# Fitting a helical minibinder to a head-tail joining protein

The target was a head-tail joining protein from an unclassified Roseibium, possibly a single domain of it. The site comprised a helix near its N-terminus and the neighboring strands and loops.

Target sequence: MRSDIAQKAIDAAFSKLGVDGFYQPETGDPVPCKVLFSSDDDEPLDFGGKSRPVGRESVLKLRAAEVTPSKERVITIAETGAIYTIKSLPILSGCARLVWKFKAVAS

Starting binder, 76 residues: SEKIEKLIKKIEKIIDKIEKTGEVDREQLVQLADKLIDVLESDEDELDDEIIEQLEKYYKKFEKFIDKYEKKKKSN

Folding the sequences together gives this model.
Amino acid sequence: MRSDIAQKAIDAAFSKLGVDGFYQPETGDPVPCKVLFSSDDDEPLDFGGKSRPVGRESVLKLRAAEVTPSKERVITIAETGAIYTIKSLPILSGCARLVWKFKAVAS
Amino acid sequence: SEKIEKLIKKIEKIIDKIEKTGEVDREQLVQLADKLIDVLESDEDELDDEIIEQLEKYYKKFEKFIDKYEKKKKSN
Repeated sequence: MRSDIAQKAIDAAFSKLGVDGFYQPETGDPVPCKVLFSSDDDEPLDFGGKSRPVGRESVLKLRAAEVTPSKERVITIAETGAIYTIKSLPILSGCARLVWKFKAVAS
Repeated sequence: SEKIEKLIKKIEKIIDKIEKTGEVDREQLVQLADKLIDVLESDEDELDDEIIEQLEKYYKKFEKFIDKYEKKKKSN
């Protein structure tokens, strides 16, 4: 039951709320994928002090079934052409290993 | 654990805002989905039956909000 809920929630989130993107591997053709932008604003309410993001850094999530991302590769957002460079080592979120999570910077 | 409790509080805050305002926008749903995914993929030892029951209720609400958002989006 819990695995079914996680799978359904992940599928719904990416299919309904994700944006279309392309992951460019080191070699080969771009790989289509859904991109989910994660908010990292769960820091304390000192947001007005110094919590402003530096370098337009974003946290992205990708589905493991679609891509295997690597640091310093790029993801292009299909609708806008925006290019994000992966700046942290992608990790598989959770024990189900269904979702990659990493930091990226827009150029 | 403490991480899961923080995530649940955030999920509850987002759901509460949506239910009180009656409005659903994409950014709220993305935040809800993001936190829900984080909790659902937590270590199984950290999720007892009570938390699992809460998460099932949150997922059903999330499903309803998605349906509402999609209807609003198509009417635009």

Nothing was measured in the laboratory; all structures and effects on binding were model predictions. A script chose the edits, and each candidate was built from and compared with the incumbent, the best design so far. Residues below belong to the binder unless marked as the target's.

## Helix 2 and its surroundings

K10A+S42E was predicted to impair binding. On helix 1, K10 had formed a salt bridge with target D42, which alanine could not supply. Loop position 42 only grazed the target before and after, while D34 and K35 each lost a hydrogen bond. Removing the charge pair was one plausible cost.

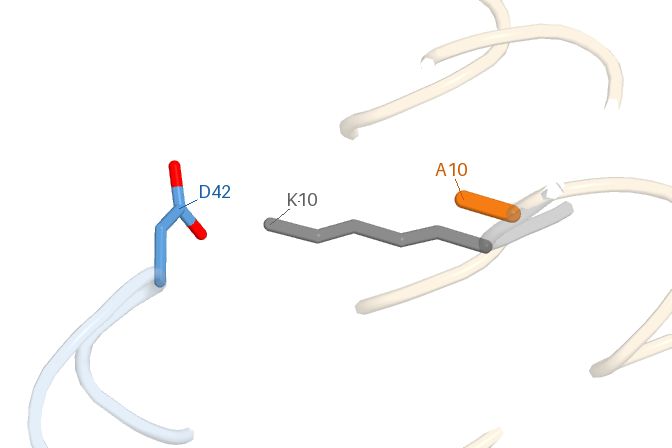
K10A beside target D42, with the old side chain gray, the new one orange and target residues blue. The close-ups each come from a single predicted structure, whose polar contacts are dashed; the text follows the consensus of the predictions, so the two can differ.

I37L+Y69D ranked lower than the starting design. Leucine kept helix 2's contact with target I10, but D69 gave up tyrosine's faint touch on target L17, and K35 lost its hydrogen bond to the backbone of target S39. These small differences left the cause unclear.

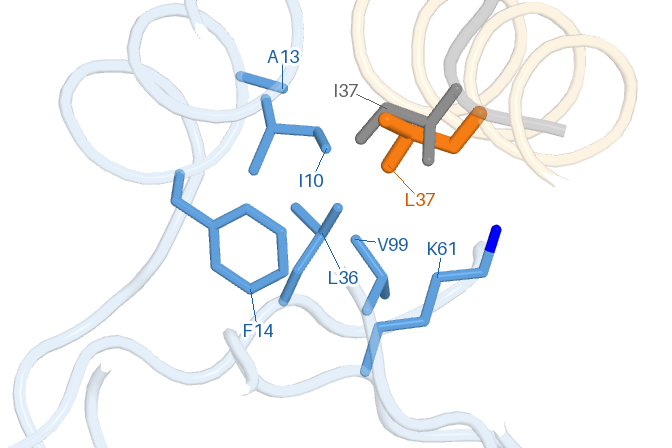
I37L among target I10, F14, K61 and V99.

With D38N+E41M, predicted affinity rose, and this candidate became the incumbent. N38 replaced a salt bridge to target K61 with a hydrogen bond. M41 stayed against target S93 and V99 but left target I10, and its backbone hydrogen bond moved from target C95 to G94. Meanwhile, I37 shifted from target I10 to target F14 and K61. Methionine probably suited these partly nonpolar surroundings better than a charged glutamate, although neither edit was tested alone.

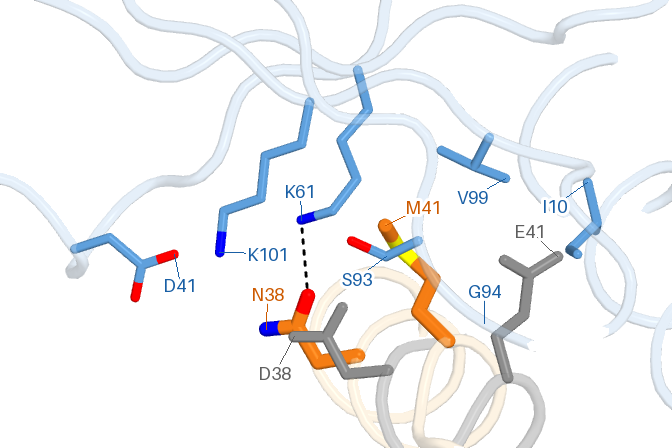
E41M and D38N with target K61, S93, G94 and V99.

## Along the target's N-terminal helix

E56M+I66F was computed to be unfavorable. On helix 3, M56 still met target I5, and F66 reached target L17 as well as K16. However, Y59 lost target K8 and F62 lost target A13, suggesting that the new contact came at the expense of neighboring ones.

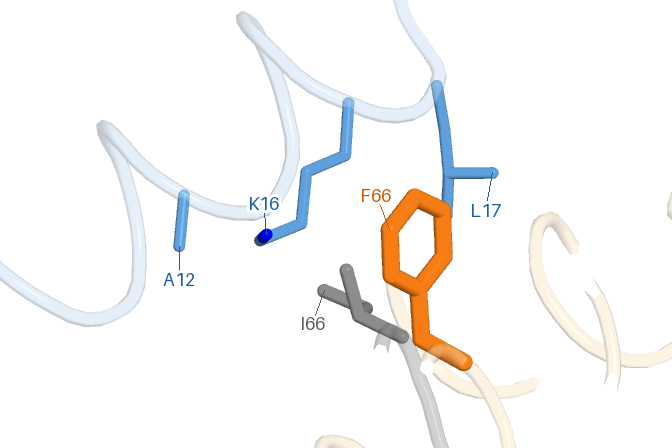
I66F beside target A12, K16 and L17.

For V30F+I66V, predicted affinity fell sharply. V30 had only brushed the target, whereas F30 pressed against target L36 and S38; V66 retained target K16. The binder shifted, separating R26 from target L17, I37 from target F14 and E44 from target C95. The ring may have needed more room than position 30 offered.

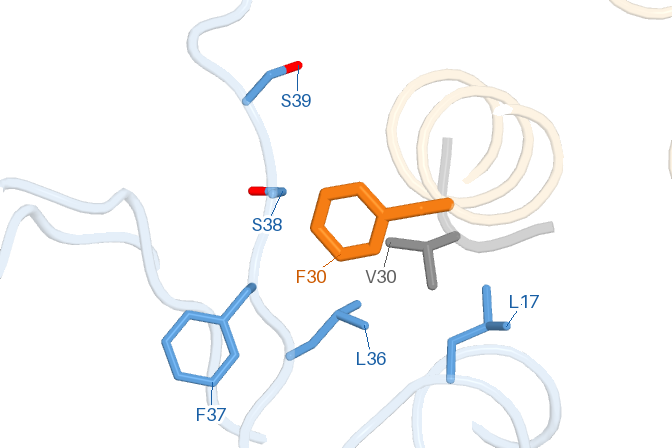
V30F near target L17, L36, F37 and S38.

L29F+A33W was expected to hurt binding badly. L29 had rested on target L17, with A33 just reaching target A13 and L17. The candidate could not be placed reliably on the target, so its contacts were unknown, though crowding by the larger rings was a reasonable guess.

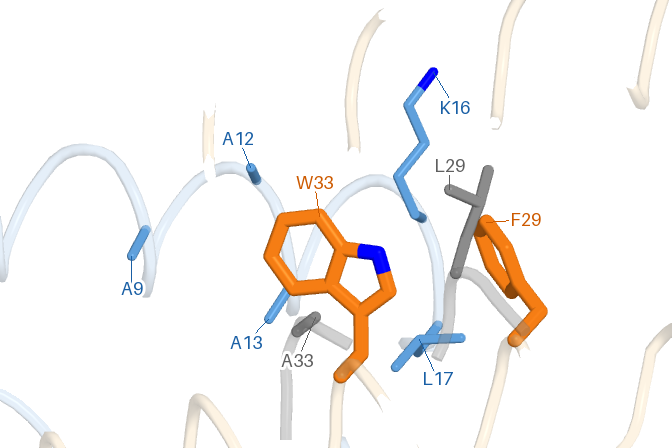
A33W and L29F with target A9, A13 and L17.

I52F+Y69W was predicted to improve binding, and both edits were carried forward. F52 lay against target R2, as isoleucine had, while W69 reached target L17 where tyrosine had made no lasting contact. Aromatic rings can cover both an arginine's flat end and an exposed leucine, so either edit could have contributed.

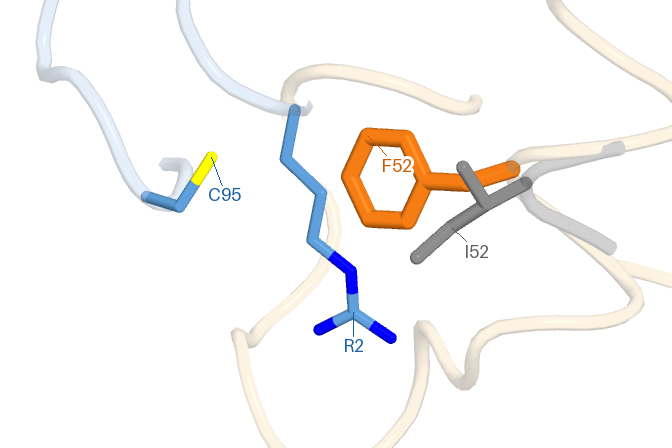
I52F beside target R2 and C95.

Q31S+Y58F left predicted affinity about the same, and the incumbent stayed. Neither position made a persistent target contact before or after, which probably explained the indifference.

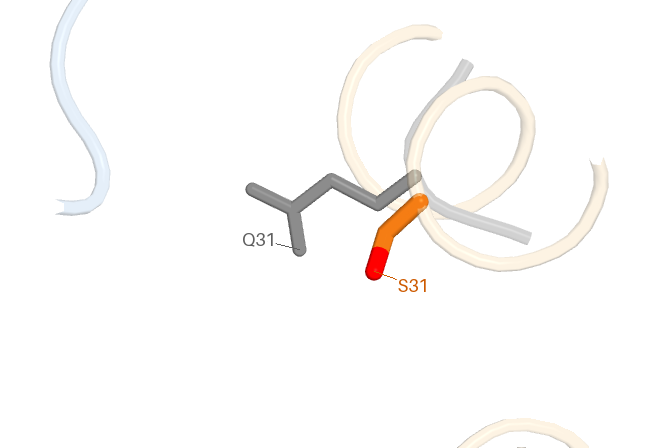
Q31S, with no target residue close enough to be drawn.

A33V+K35R ranked far lower. V33 made fuller contact with target A13 and L17, while R35 kept lysine's salt bridge to target D41 but lost its hydrogen bond to target S39. F62 came away from target A13, I37 from target F14 and E44 from target C95. Together with the A33W candidate, this suggested little spare room at position 33.

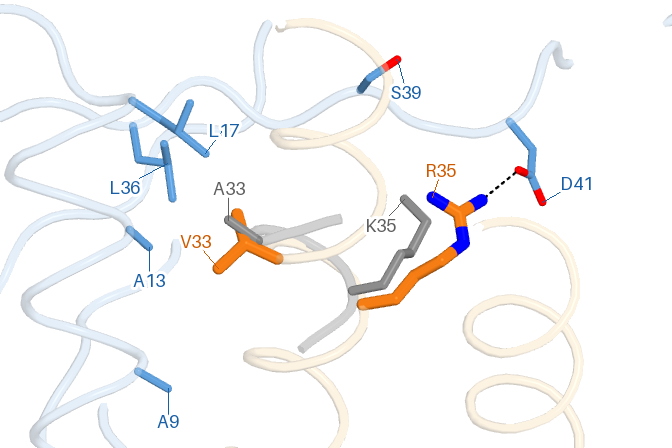
A33V and K35R with target A13, L17, S39 and D41.

## The target's strands and the helix beside them

D34N+F52L was computed to be roughly neutral and was not kept. D34 had hydrogen-bonded to target S38 and S39 and formed a salt bridge with target K61. N34 instead lay against target L36 and S38, hydrogen-bonding to target K61 and the backbone of target F37. L52 nearly lost touch with target R2. A gain may have offset a loss, or both edits may have mattered little.

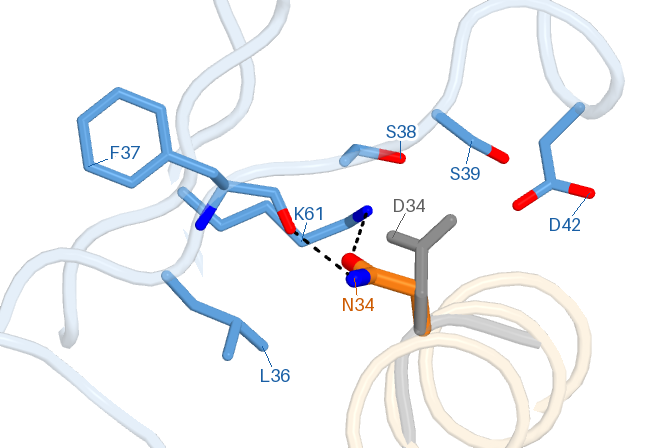
D34N among target L36, F37, S38 and K61.

R26Y+D34S was expected to hurt binding. Y26 preserved arginine's contacts with target L17, including the hydrogen bond to its backbone. S34 hydrogen-bonded to target S38 and K61 but lacked aspartate's packing and salt bridge, and I37 lost target F14. Since uncharged asparagine had been tolerated, serine's small size seemed a likelier problem than its lack of charge.

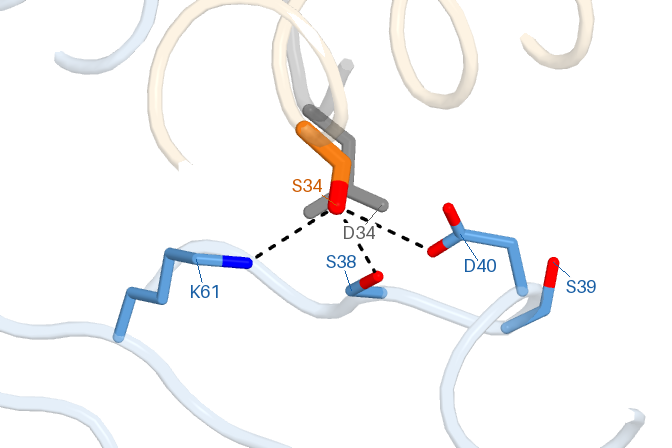
D34S near target S38, S39 and K61.

With Y59W+E70W, predicted affinity fell. W59 held target A9 but lost target K8, while W70 still touched target K16 without glutamate's salt bridge. I37 also parted from target F14. The larger rings apparently offered too little to repay these losses.

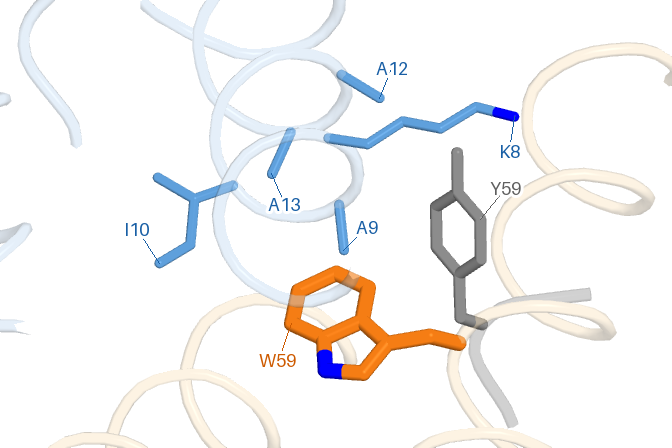
Y59W beside target K8, A9 and A12.

I37L+E56K was computed to be unfavorable. Isoleucine had nestled among target F14, K61 and V99, whereas leucine met target I10 instead. K56 stayed on target I5 despite the reversed charge. Both I37L candidates had now ranked lower, hinting that isoleucine's branching fitted better, though each carried a second edit.

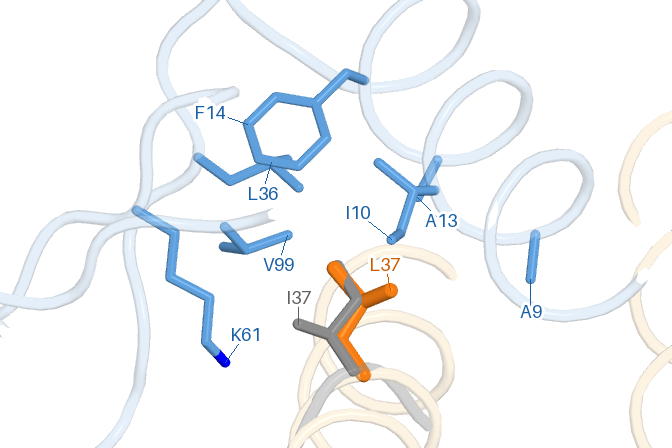
I37L with target I10, F14, K61 and V99.

L29N+F62Y was predicted to impair binding severely. N29 remained against target L17, placing a polar amide on a hydrophobic side chain. F62 had covered target A13 and L17; Y62 instead hydrogen-bonded to the backbone of target A9 and A13, and I37 lost target F14. Backbone groups in a helix are mostly paired already, so the new bonds were probably poor compensation for nonpolar packing.

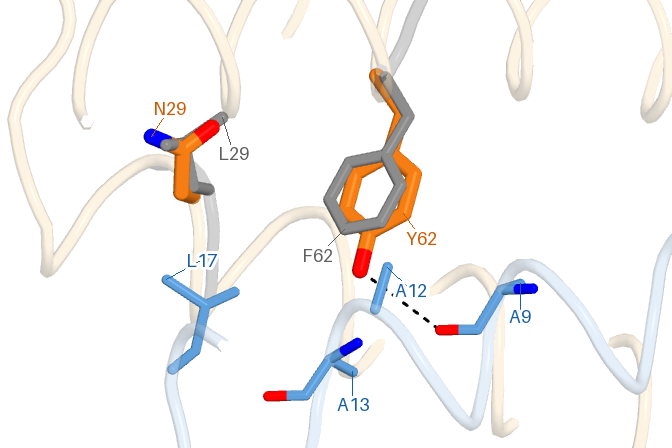
F62Y and L29N with target A9, A13 and L17.

D34E+W69Q ranked far below the incumbent. The longer E34 kept the hydrogen bonds to target S38 and S39 but lost the salt bridge to target K61, and Q69 no longer reached target L17. N38 also let go of target K61, I37 of target F14 and E44 of target C95. With losses so widespread, neither edit could be singled out.

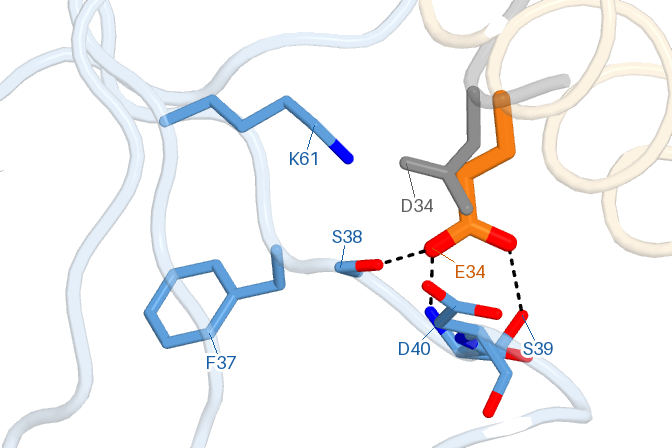
D34E near target S38, S39 and K61.

D34N+L40F was computed to be favorable and became the incumbent. N34 again gave up the salt bridge, met target L36 and hydrogen-bonded to target S38, K61 and the F37 backbone; unlike aspartate, its amide can donate hydrogen bonds as well as accept them. L40 had touched target A6 and I10, whereas F40 spread across target I5, A6 and A9 and made a backbone hydrogen bond with target C95, which E44 no longer touched. Because D34N had previously been paired with F52L, its share of this gain remained uncertain.

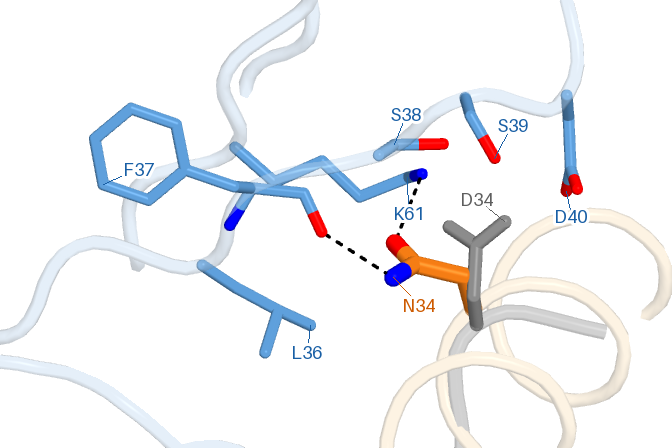
D34N with target L36, F37, S38 and K61.

For L29Y+D49E, predicted affinity fell steeply. Y29 still lay on target L17, and I66 gained contact there, but E49 only grazed target R2, with which aspartate had formed a salt bridge. The lost charge pair, the bulkier residue at position 29, or both could have been responsible.

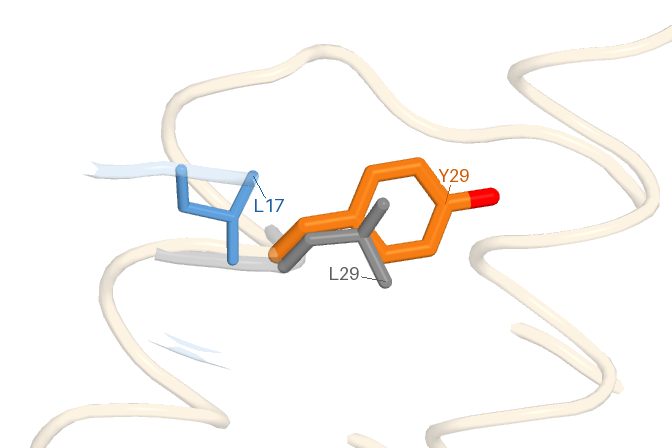
L29Y beside target L17.

## The whole interface

The best design carried D34N+D38N+L40F+E41M+I52F+Y69W. It ranked far higher than the start, and its interface was predicted with confidence.

Final sequence: SEKIEKLIKKIEKIIDKIEKTGEVDREQLVQLANKLINVFMSDEDELDDEIFEQLEKYYKKFEKFIDKWEKKKKSN

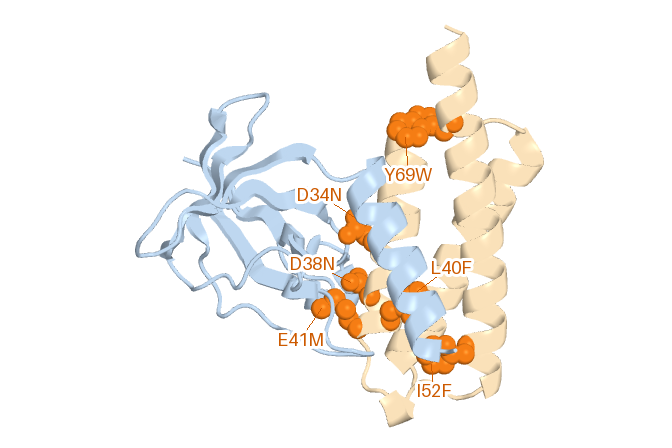
The final complex, with the target pale blue, the binder pale orange and side chains that differ from the start as orange spheres.

Because edits came in pairs, preferences at single positions remained inferences. On helix 2, the predictions favored asparagines at 34 and 38 for hydrogen bonding around target K61, methionine at 41 against target V99 and K101, and phenylalanine at 40 along the target helix. Isoleucine at 37 appeared central: every candidate that lost its contact with target F14 ranked lower.

Around target L17, they favored hydrophobic cover from L29, V30, F62 and W69. Farther along helix 3, the preferred design placed F52 and acidic D49 at target R2, Y59 on target K8 and A9, and I66 and acidic E70 at target K16.

The predictions argued against extra bulk at 29, 30 and 33, polar replacements at 29, 62 and 69, serine or glutamate at 34, and giving up the salt bridges to target R2 and K16. Overall, they favored side chains that added contact while leaving the packing around target F14 and L17 intact.